Interviewer: How does a binder hold on to a beta-sheet edge where backbone groups need hydrogen bonds and oily side chains lie among charged ones? That is the problem at this site on WD repeat domain phosphoinositide-interacting protein 2, from Bdelloidea.

The target sequence: MSVNRYSRTTTDVLSLRFNQDSTCFICATCDGIRIFNVEPFAQKSFLDVGRATYAEMLYRTNLIAYVPADHVTGLSSNVVNVYDDERKVHVLELCFSLPVVSIRMSRTRLLVVLVRKIHIFSFPNQCRLLHTIDTRDNPRGLCELSNTDGSLLVFPFNAKTKGGFVQFLSILNNHTTRSETAGAIDDEATSLDFNCVSSNI

The starting minibinder: MSNFENFLEAFREGRAEIAYTWKFEDEVQVTFEFKDEDGEQRYFTVYYTKEGLTSDDDGAEGVEEIYEYLEENIFPELEQ

Designer: The binder pairs its first strand with that edge, Ala19, Thr21 and Lys23 making backbone hydrogen bonds to target Ser97, Cys95 and Glu93. It has 80 residues, so every higher number belongs to the target, while every mutation is the binder's. All structures and binding outcomes here come from computation, not experiment.

Interviewer: Lys23 pairs with Glu93. On strand three, Tyr43 hydrogen-bonds to Lys117 and lies against His119, Leu129 and Thr132, while Tyr47 rests on and hydrogen-bonds to Arg128. Does p.Lys23Arg + p.Tyr43Gln + p.Tyr47Asp weaken or strengthen the grip?

Designer: It greatly weakens the predicted grip, so the start remains the parent sequence. The binder cannot be placed reliably, leaving its contacts unknown. Losing two aromatic rings may matter, but no single mutation can be blamed.

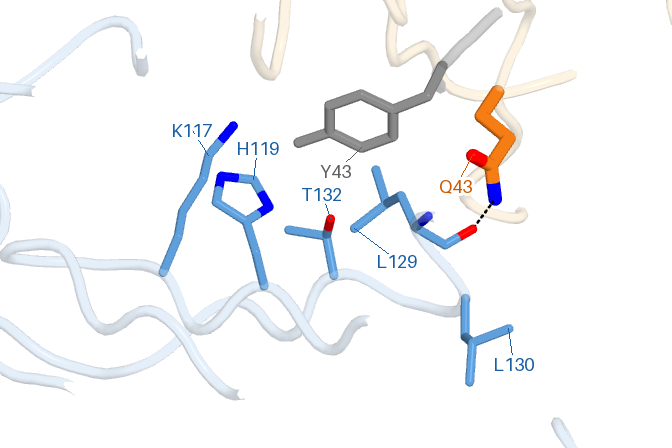
Binder p.Tyr43Gln, with the old side chain gray, the new one orange, and target Lys117, His119, Leu129 and Thr132 blue. These views use one predicted model apiece and draw its polar contacts as dashes; the discussion ignores those that don't recur across predictions.

Interviewer: Loop residue Glu25 forms a salt bridge with Arg87, and Gln41 on strand three grazes Lys117. Is p.Glu25Pro + p.Gln41Glu likely to make the binder stickier?

Designer: Yes, it is predicted to be stickier, and this becomes the parent sequence. Pro25 only brushes Val91, while Glu41 forms a salt bridge with Lys117 despite the negative Asp134 nearby. The charge pair or a stiffer loop could be responsible.

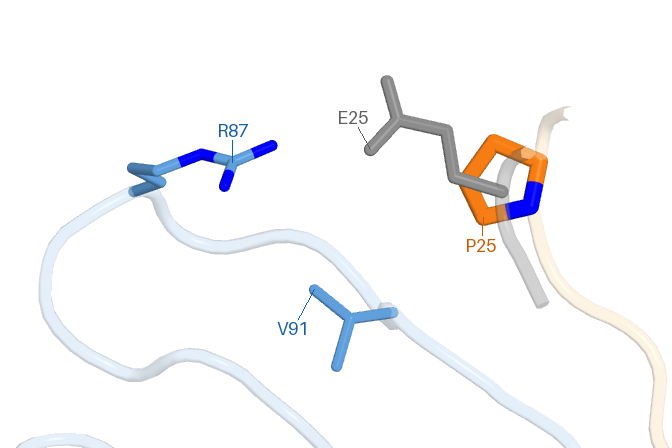
Binder p.Glu25Pro with target Arg87 and Val91.

Interviewer: Phe24 on strand one sits against Leu92 and Cys127. True or false: the p.Phe24Met variant binds less tightly than the parent sequence.

Designer: False; it is predicted to bind far more tightly, and the mutation is kept. Met24 retains Cys127, while Tyr20 gains Leu94, Pro25 settles onto Val91, and Lys23 forms a salt bridge with Glu93. A slimmer, flexible side chain probably lets the whole strand seat better.

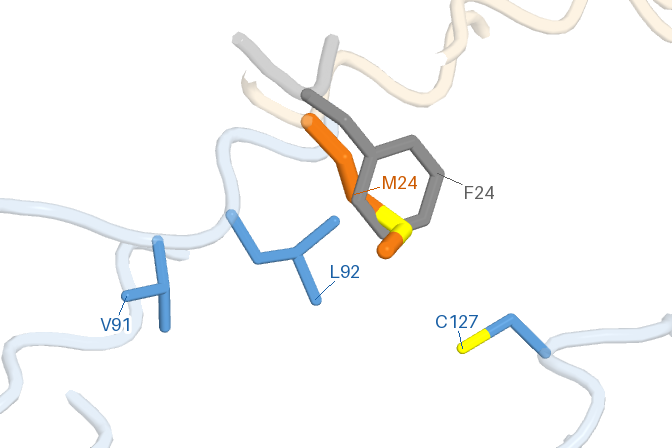
Binder p.Phe24Met with target Val91, Leu92 and Cys127.

Interviewer: Trp22 on strand one covers Leu92, Leu94, Phe121, Phe123 and Cys127. On strand two, Glu27 pairs its charge with Arg128, and Gln29 hydrogen-bonds to the Cys127 backbone. Assume p.Trp22Met + p.Glu27Asp + p.Gln29Tyr is introduced. Is binding predicted to drop?

Designer: No, it is predicted to stay level, so the parent sequence stands. Met22 keeps all but Phe123, and Met24 reaches Leu92. Asp27 lets go, Tyr29 only skims the target, and Lys23 loses its salt bridge. The largely preserved hydrophobic packing may explain the tolerance.

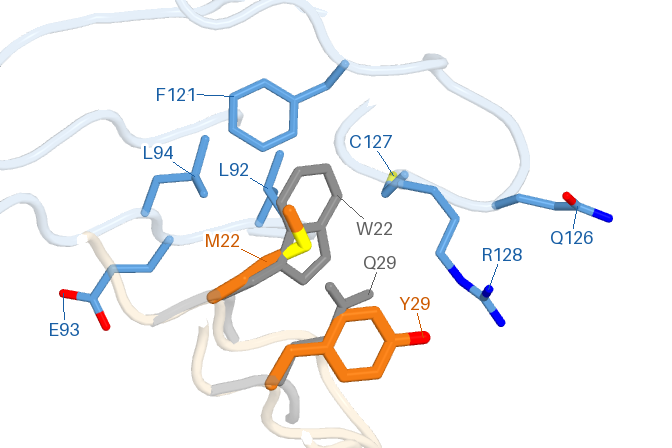
Binder p.Trp22Met + p.Gln29Tyr with target Leu92, Leu94, Phe121 and Cys127.

Interviewer: Tyr20 on strand one contacts Leu94, Phe96, Phe121 and Leu129, and Gln29 has its bond to Cys127. Does p.Tyr20His + p.Gln29Ala loosen or tighten the grip?

Designer: Neither, the modelled grip is essentially unchanged, and the variant is set aside. His20 loses Leu94, Ala29 has no lasting partner, and several other contacts lapse, including two salt bridges. A smaller ring apparently covers enough of this patch.

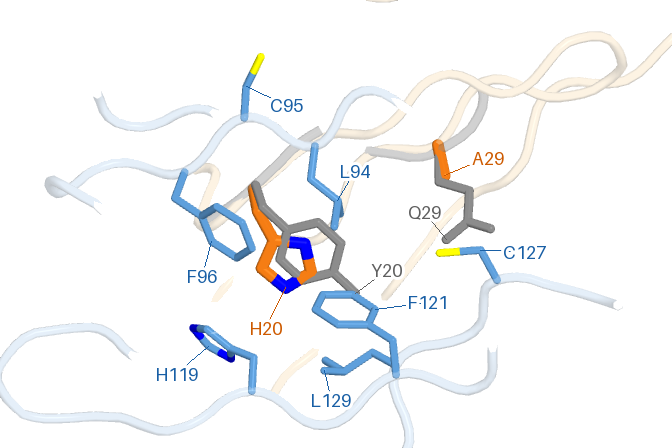
Binder p.Tyr20His + p.Gln29Ala with target Phe96, Phe121, Cys127 and Leu129.

Interviewer: Pro25 rests on Val91, and Glu27 pairs with Arg128. Is p.Pro25Leu + p.Glu27Thr likely to add stickiness?

Designer: No, the prediction is about the same, so neither is kept. Leu25 hardly reaches Val91, Thr27 disengages, and the Lys23 salt bridge goes. Binder Asp56 takes over Arg128, which may compensate.

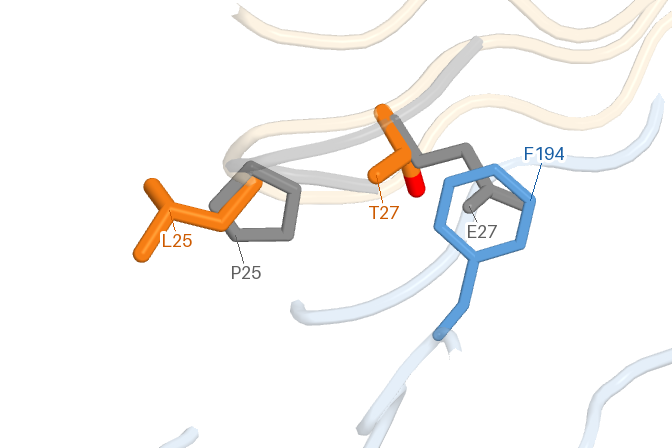
Binder p.Pro25Leu + p.Glu27Thr with target Phe194, the old binder superimposed on the new pose.

Interviewer: Ala19 pairs with Ser97, Glu33 on strand two has a salt bridge to Lys117, and Tyr43 spans Lys117, His119, Leu129 and Thr132. True or false: p.Ala19Val + p.Glu33Gly + p.Tyr43Gln binds less tightly.

Designer: True, far less tightly by prediction, and it is discarded. Val19 preserves the backbone bond, but Gly33 loses Lys117, Gln43 retains only Leu129, and the Lys23 salt bridge disappears. Both steep declines so far include p.Tyr43Gln, which suggests the ring matters without proving it. Glycine could also destabilize strand two.

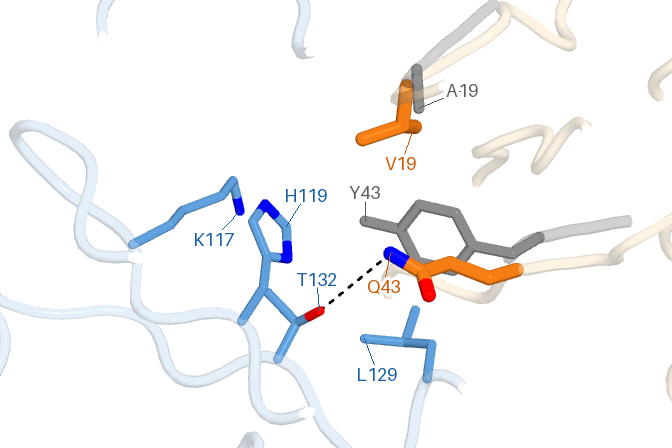
Binder p.Ala19Val + p.Tyr43Gln with target Lys117, His119, Leu129 and Thr132.

Interviewer: Tyr20 occupies the patch around Phe96, whereas loop residue Glu61 makes no lasting contact. With p.Tyr20Phe + p.Glu61Asp, is binding expected to fall?

Designer: No, it is expected to hold level, leaving the parent sequence in place. Phe20 trades Leu94 for His119, while the Lys23 salt bridge and Tyr47 hydrogen bond vanish. The ring at position 20 seems to suffice without its hydroxyl.

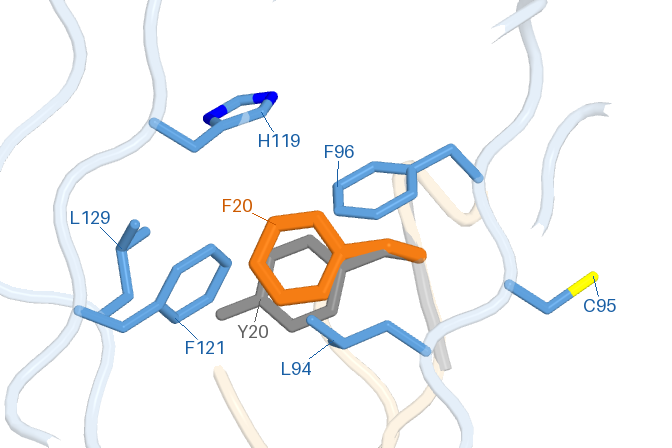
Binder p.Tyr20Phe with target Leu94, Phe96, His119, Phe121 and Leu129.

Interviewer: Trp22 covers the hydrophobic patch around Leu94, while Tyr48 on strand three and Glu51 in a loop have no steady target partners. Does p.Trp22Met + p.Tyr48Lys + p.Glu51Asp weaken or strengthen the hold?

Designer: It strengthens the computed hold, and all three enter the parent sequence. Met22 gives up only Phe123, Met24 gains Leu92, and Tyr47 loses its hydrogen bond. Lys48 and Asp51 stay off the target. Since Met22 packs similarly in the earlier, level variant, these contacts do not explain the gain.

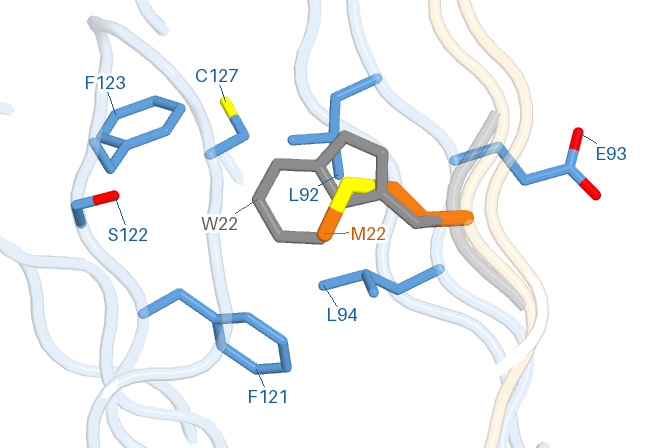
Binder p.Trp22Met with target Leu92, Leu94, Phe121, Phe123 and Cys127.

Interviewer: Glu27 and Glu41 form salt bridges with Arg128 and Lys117. Is p.Glu27Arg + p.Glu41Asp likely to be stickier?

Designer: No, it is predicted to be much the same and is not adopted. Asp41 keeps its bridge, and Arg27 hydrogen-bonds to the Gln126 backbone, perhaps offsetting the lost charge pair.

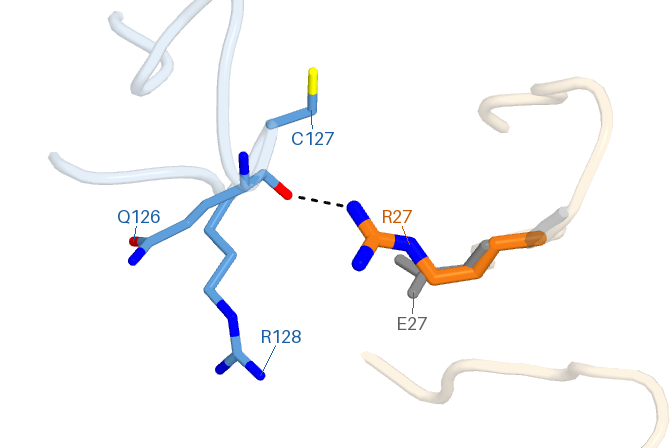
Binder p.Glu27Arg with target Gln126, Cys127 and Arg128.

Interviewer: Tyr47 now simply leans on Arg128. True or false: p.Tyr47Glu binds less tightly.

Designer: False; predicted binding is roughly equal, so tyrosine stays. Glu47 lies along Arg128, and both it and Asp56 form salt bridges there, while Glu27 loses its own. The arginine may just be exchanging partners.

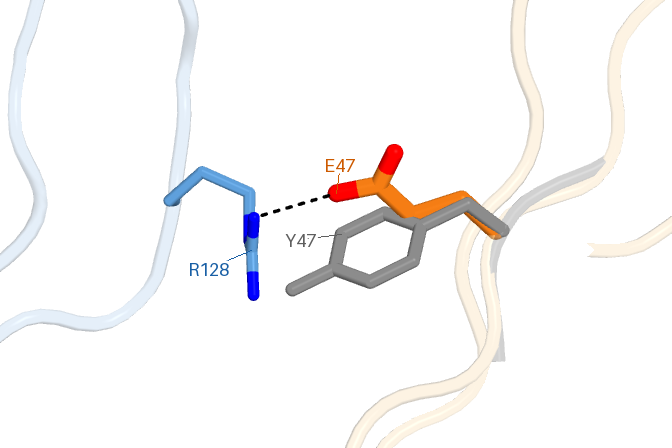
Binder p.Tyr47Glu with target Arg128.

Interviewer: Lys23 pairs with the Glu93 backbone, Glu41 bridges to Lys117, and Tyr47 touches Arg128. Given p.Lys23Ile + p.Glu41His + p.Tyr47Gln, is binding predicted to drop?

Designer: No, it is predicted to stay level, and nothing carries forward. Ile23 keeps the backbone bond, His41 hydrogen-bonds to Asp134 instead of reaching Lys117, and Gln47 still meets Arg128. Each contact is preserved or replaced, plausibly balancing out.

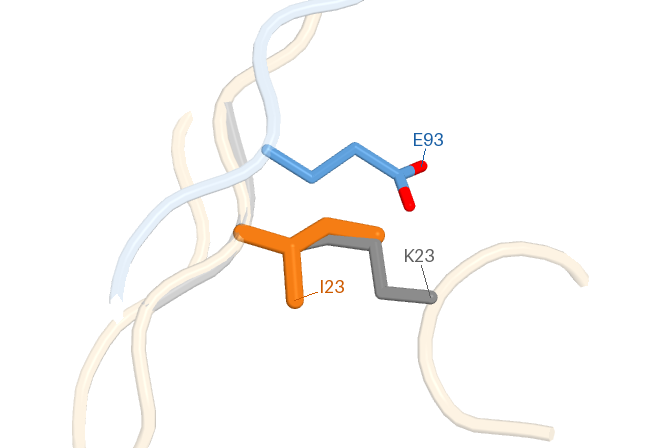
Binder p.Lys23Ile with target Glu93.

Interviewer: Pro25 contacts Val91, Gln29 the Cys127 backbone, and Glu41 Lys117. Does p.Pro25Gly + p.Gln29Arg + p.Glu41Gly weaken or strengthen the grip?

Designer: Neither, according to the prediction, so the parent sequence continues. The glycines make little or no contact, and Glu27 releases Arg128. Arg29 bonds to the backbones of both Gln126 and Cys127, and Tyr47 regains its hydrogen bond, which may cover those losses.

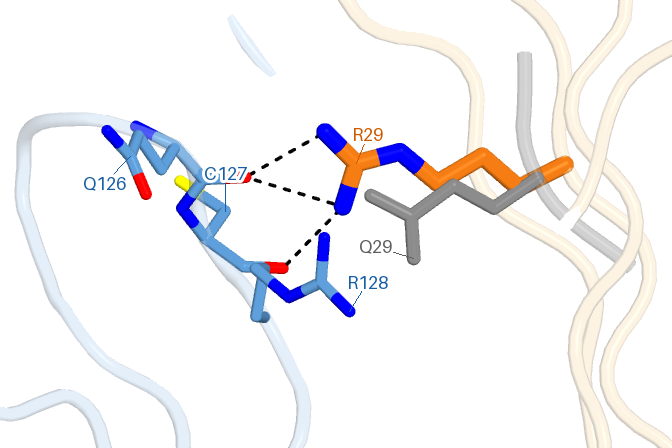
Binder p.Gln29Arg with target Gln126, Cys127 and Arg128.

Interviewer: Lys23 has its backbone bond to Glu93, and Met24 nestles against Leu92 and Cys127. Is p.Lys23Thr + p.Met24Ile likely to make the binder stickier?

Designer: No, modelled stickiness hardly changes, and neither is retained. Thr23 and Ile24 reproduce those contacts. Both generally suit strands, and isoleucine appears to offer comparable nonpolar surface.

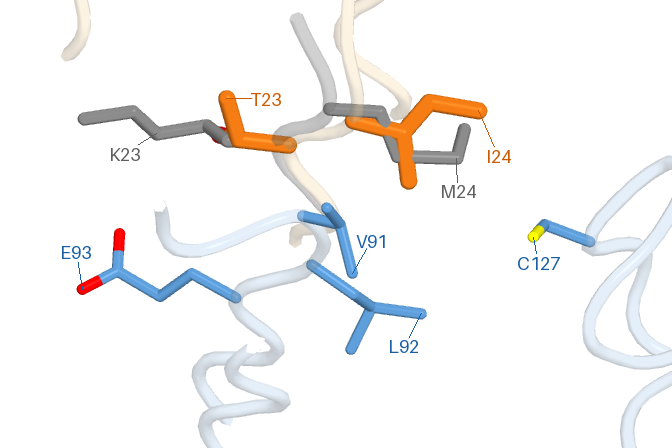
Binder p.Lys23Thr + p.Met24Ile with target Leu92, Glu93 and Cys127.

Interviewer: Glu27 and Tyr47 share Arg128, through charge and packing respectively. True or false: p.Glu27Ala + p.Tyr47Asp binds less tightly.

Designer: False; computed binding is about equal, and the parent sequence stays. Ala27 loses contact, but Asp47 supplies a salt bridge, suggesting that Arg128 accepts a carboxylate from either strand.

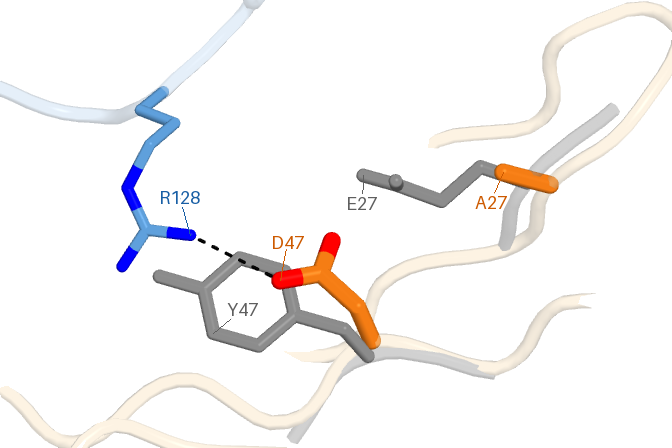
Binder p.Glu27Ala + p.Tyr47Asp with target Arg128.

Interviewer: Tyr20 still lies against Leu94, Phe96, Phe121 and Leu129. Assume p.Tyr20Phe is introduced alone. Is binding predicted to drop?

Designer: No, it is predicted to stay level, so Tyr20 remains. Phe20 keeps those partners and adds His119, implying that the hydroxyl contributes little on this mostly nonpolar surface.

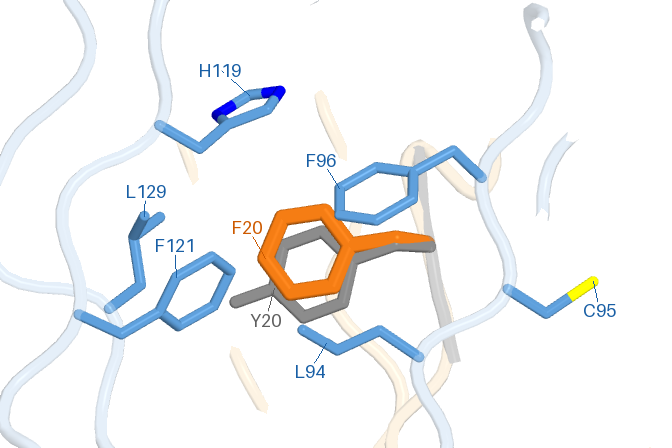
Binder p.Tyr20Phe with target Leu94, Phe96, His119, Phe121 and Leu129.

Interviewer: Which design ranks best overall?

Designer: The one carrying p.Trp22Met + p.Phe24Met + p.Glu25Pro + p.Gln41Glu + p.Tyr48Lys + p.Glu51Asp. It is predicted to bind far better than the start, with a confidently modelled interface.

Its sequence: MSNFENFLEAFREGRAEIAYTMKMPDEVQVTFEFKDEDGEERYFTVYKTKDGLTSDDDGAEGVEEIYEYLEENIFPELEQ

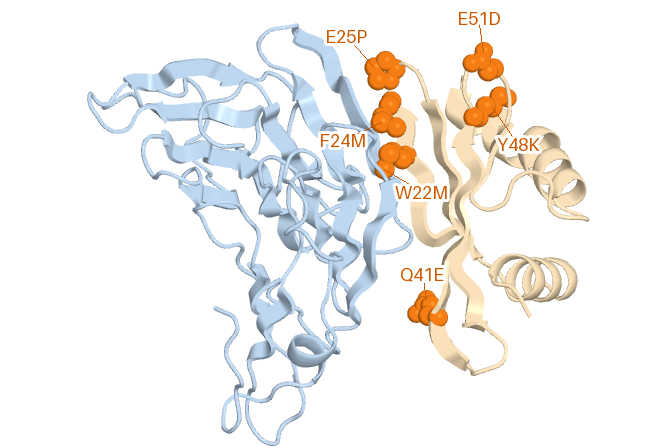
The whole final complex, target pale blue and binder pale orange, with side chains that differ from the start as orange spheres.

Interviewer: What does this target want from a binder?

Designer: The predictions favor a strand whose backbone pairs with the target through positions 19, 21 and 23, with the intervening side chains covering its hydrophobic face. Position 20 accepts tyrosine, phenylalanine or histidine, and position 22 methionine or tryptophan. At 24, methionine over phenylalanine is the clearest single gain, and isoleucine appears to serve too.

They also favor tyrosine at 43, where it combines packing with a hydrogen bond to Lys117. The best design adds Glu33 and Glu41 against that lysine, Pro25 on Val91, and Glu27 and Tyr47 at Arg128, although positions 25, 27, 29, 41 and 47 all tolerate varied replacements.

The choices to avoid are phenylalanine at 24 and probably glutamine at 43. Glycine at 33 also deserves caution, but those last two appear only alongside other mutations, so their separate costs are uncertain.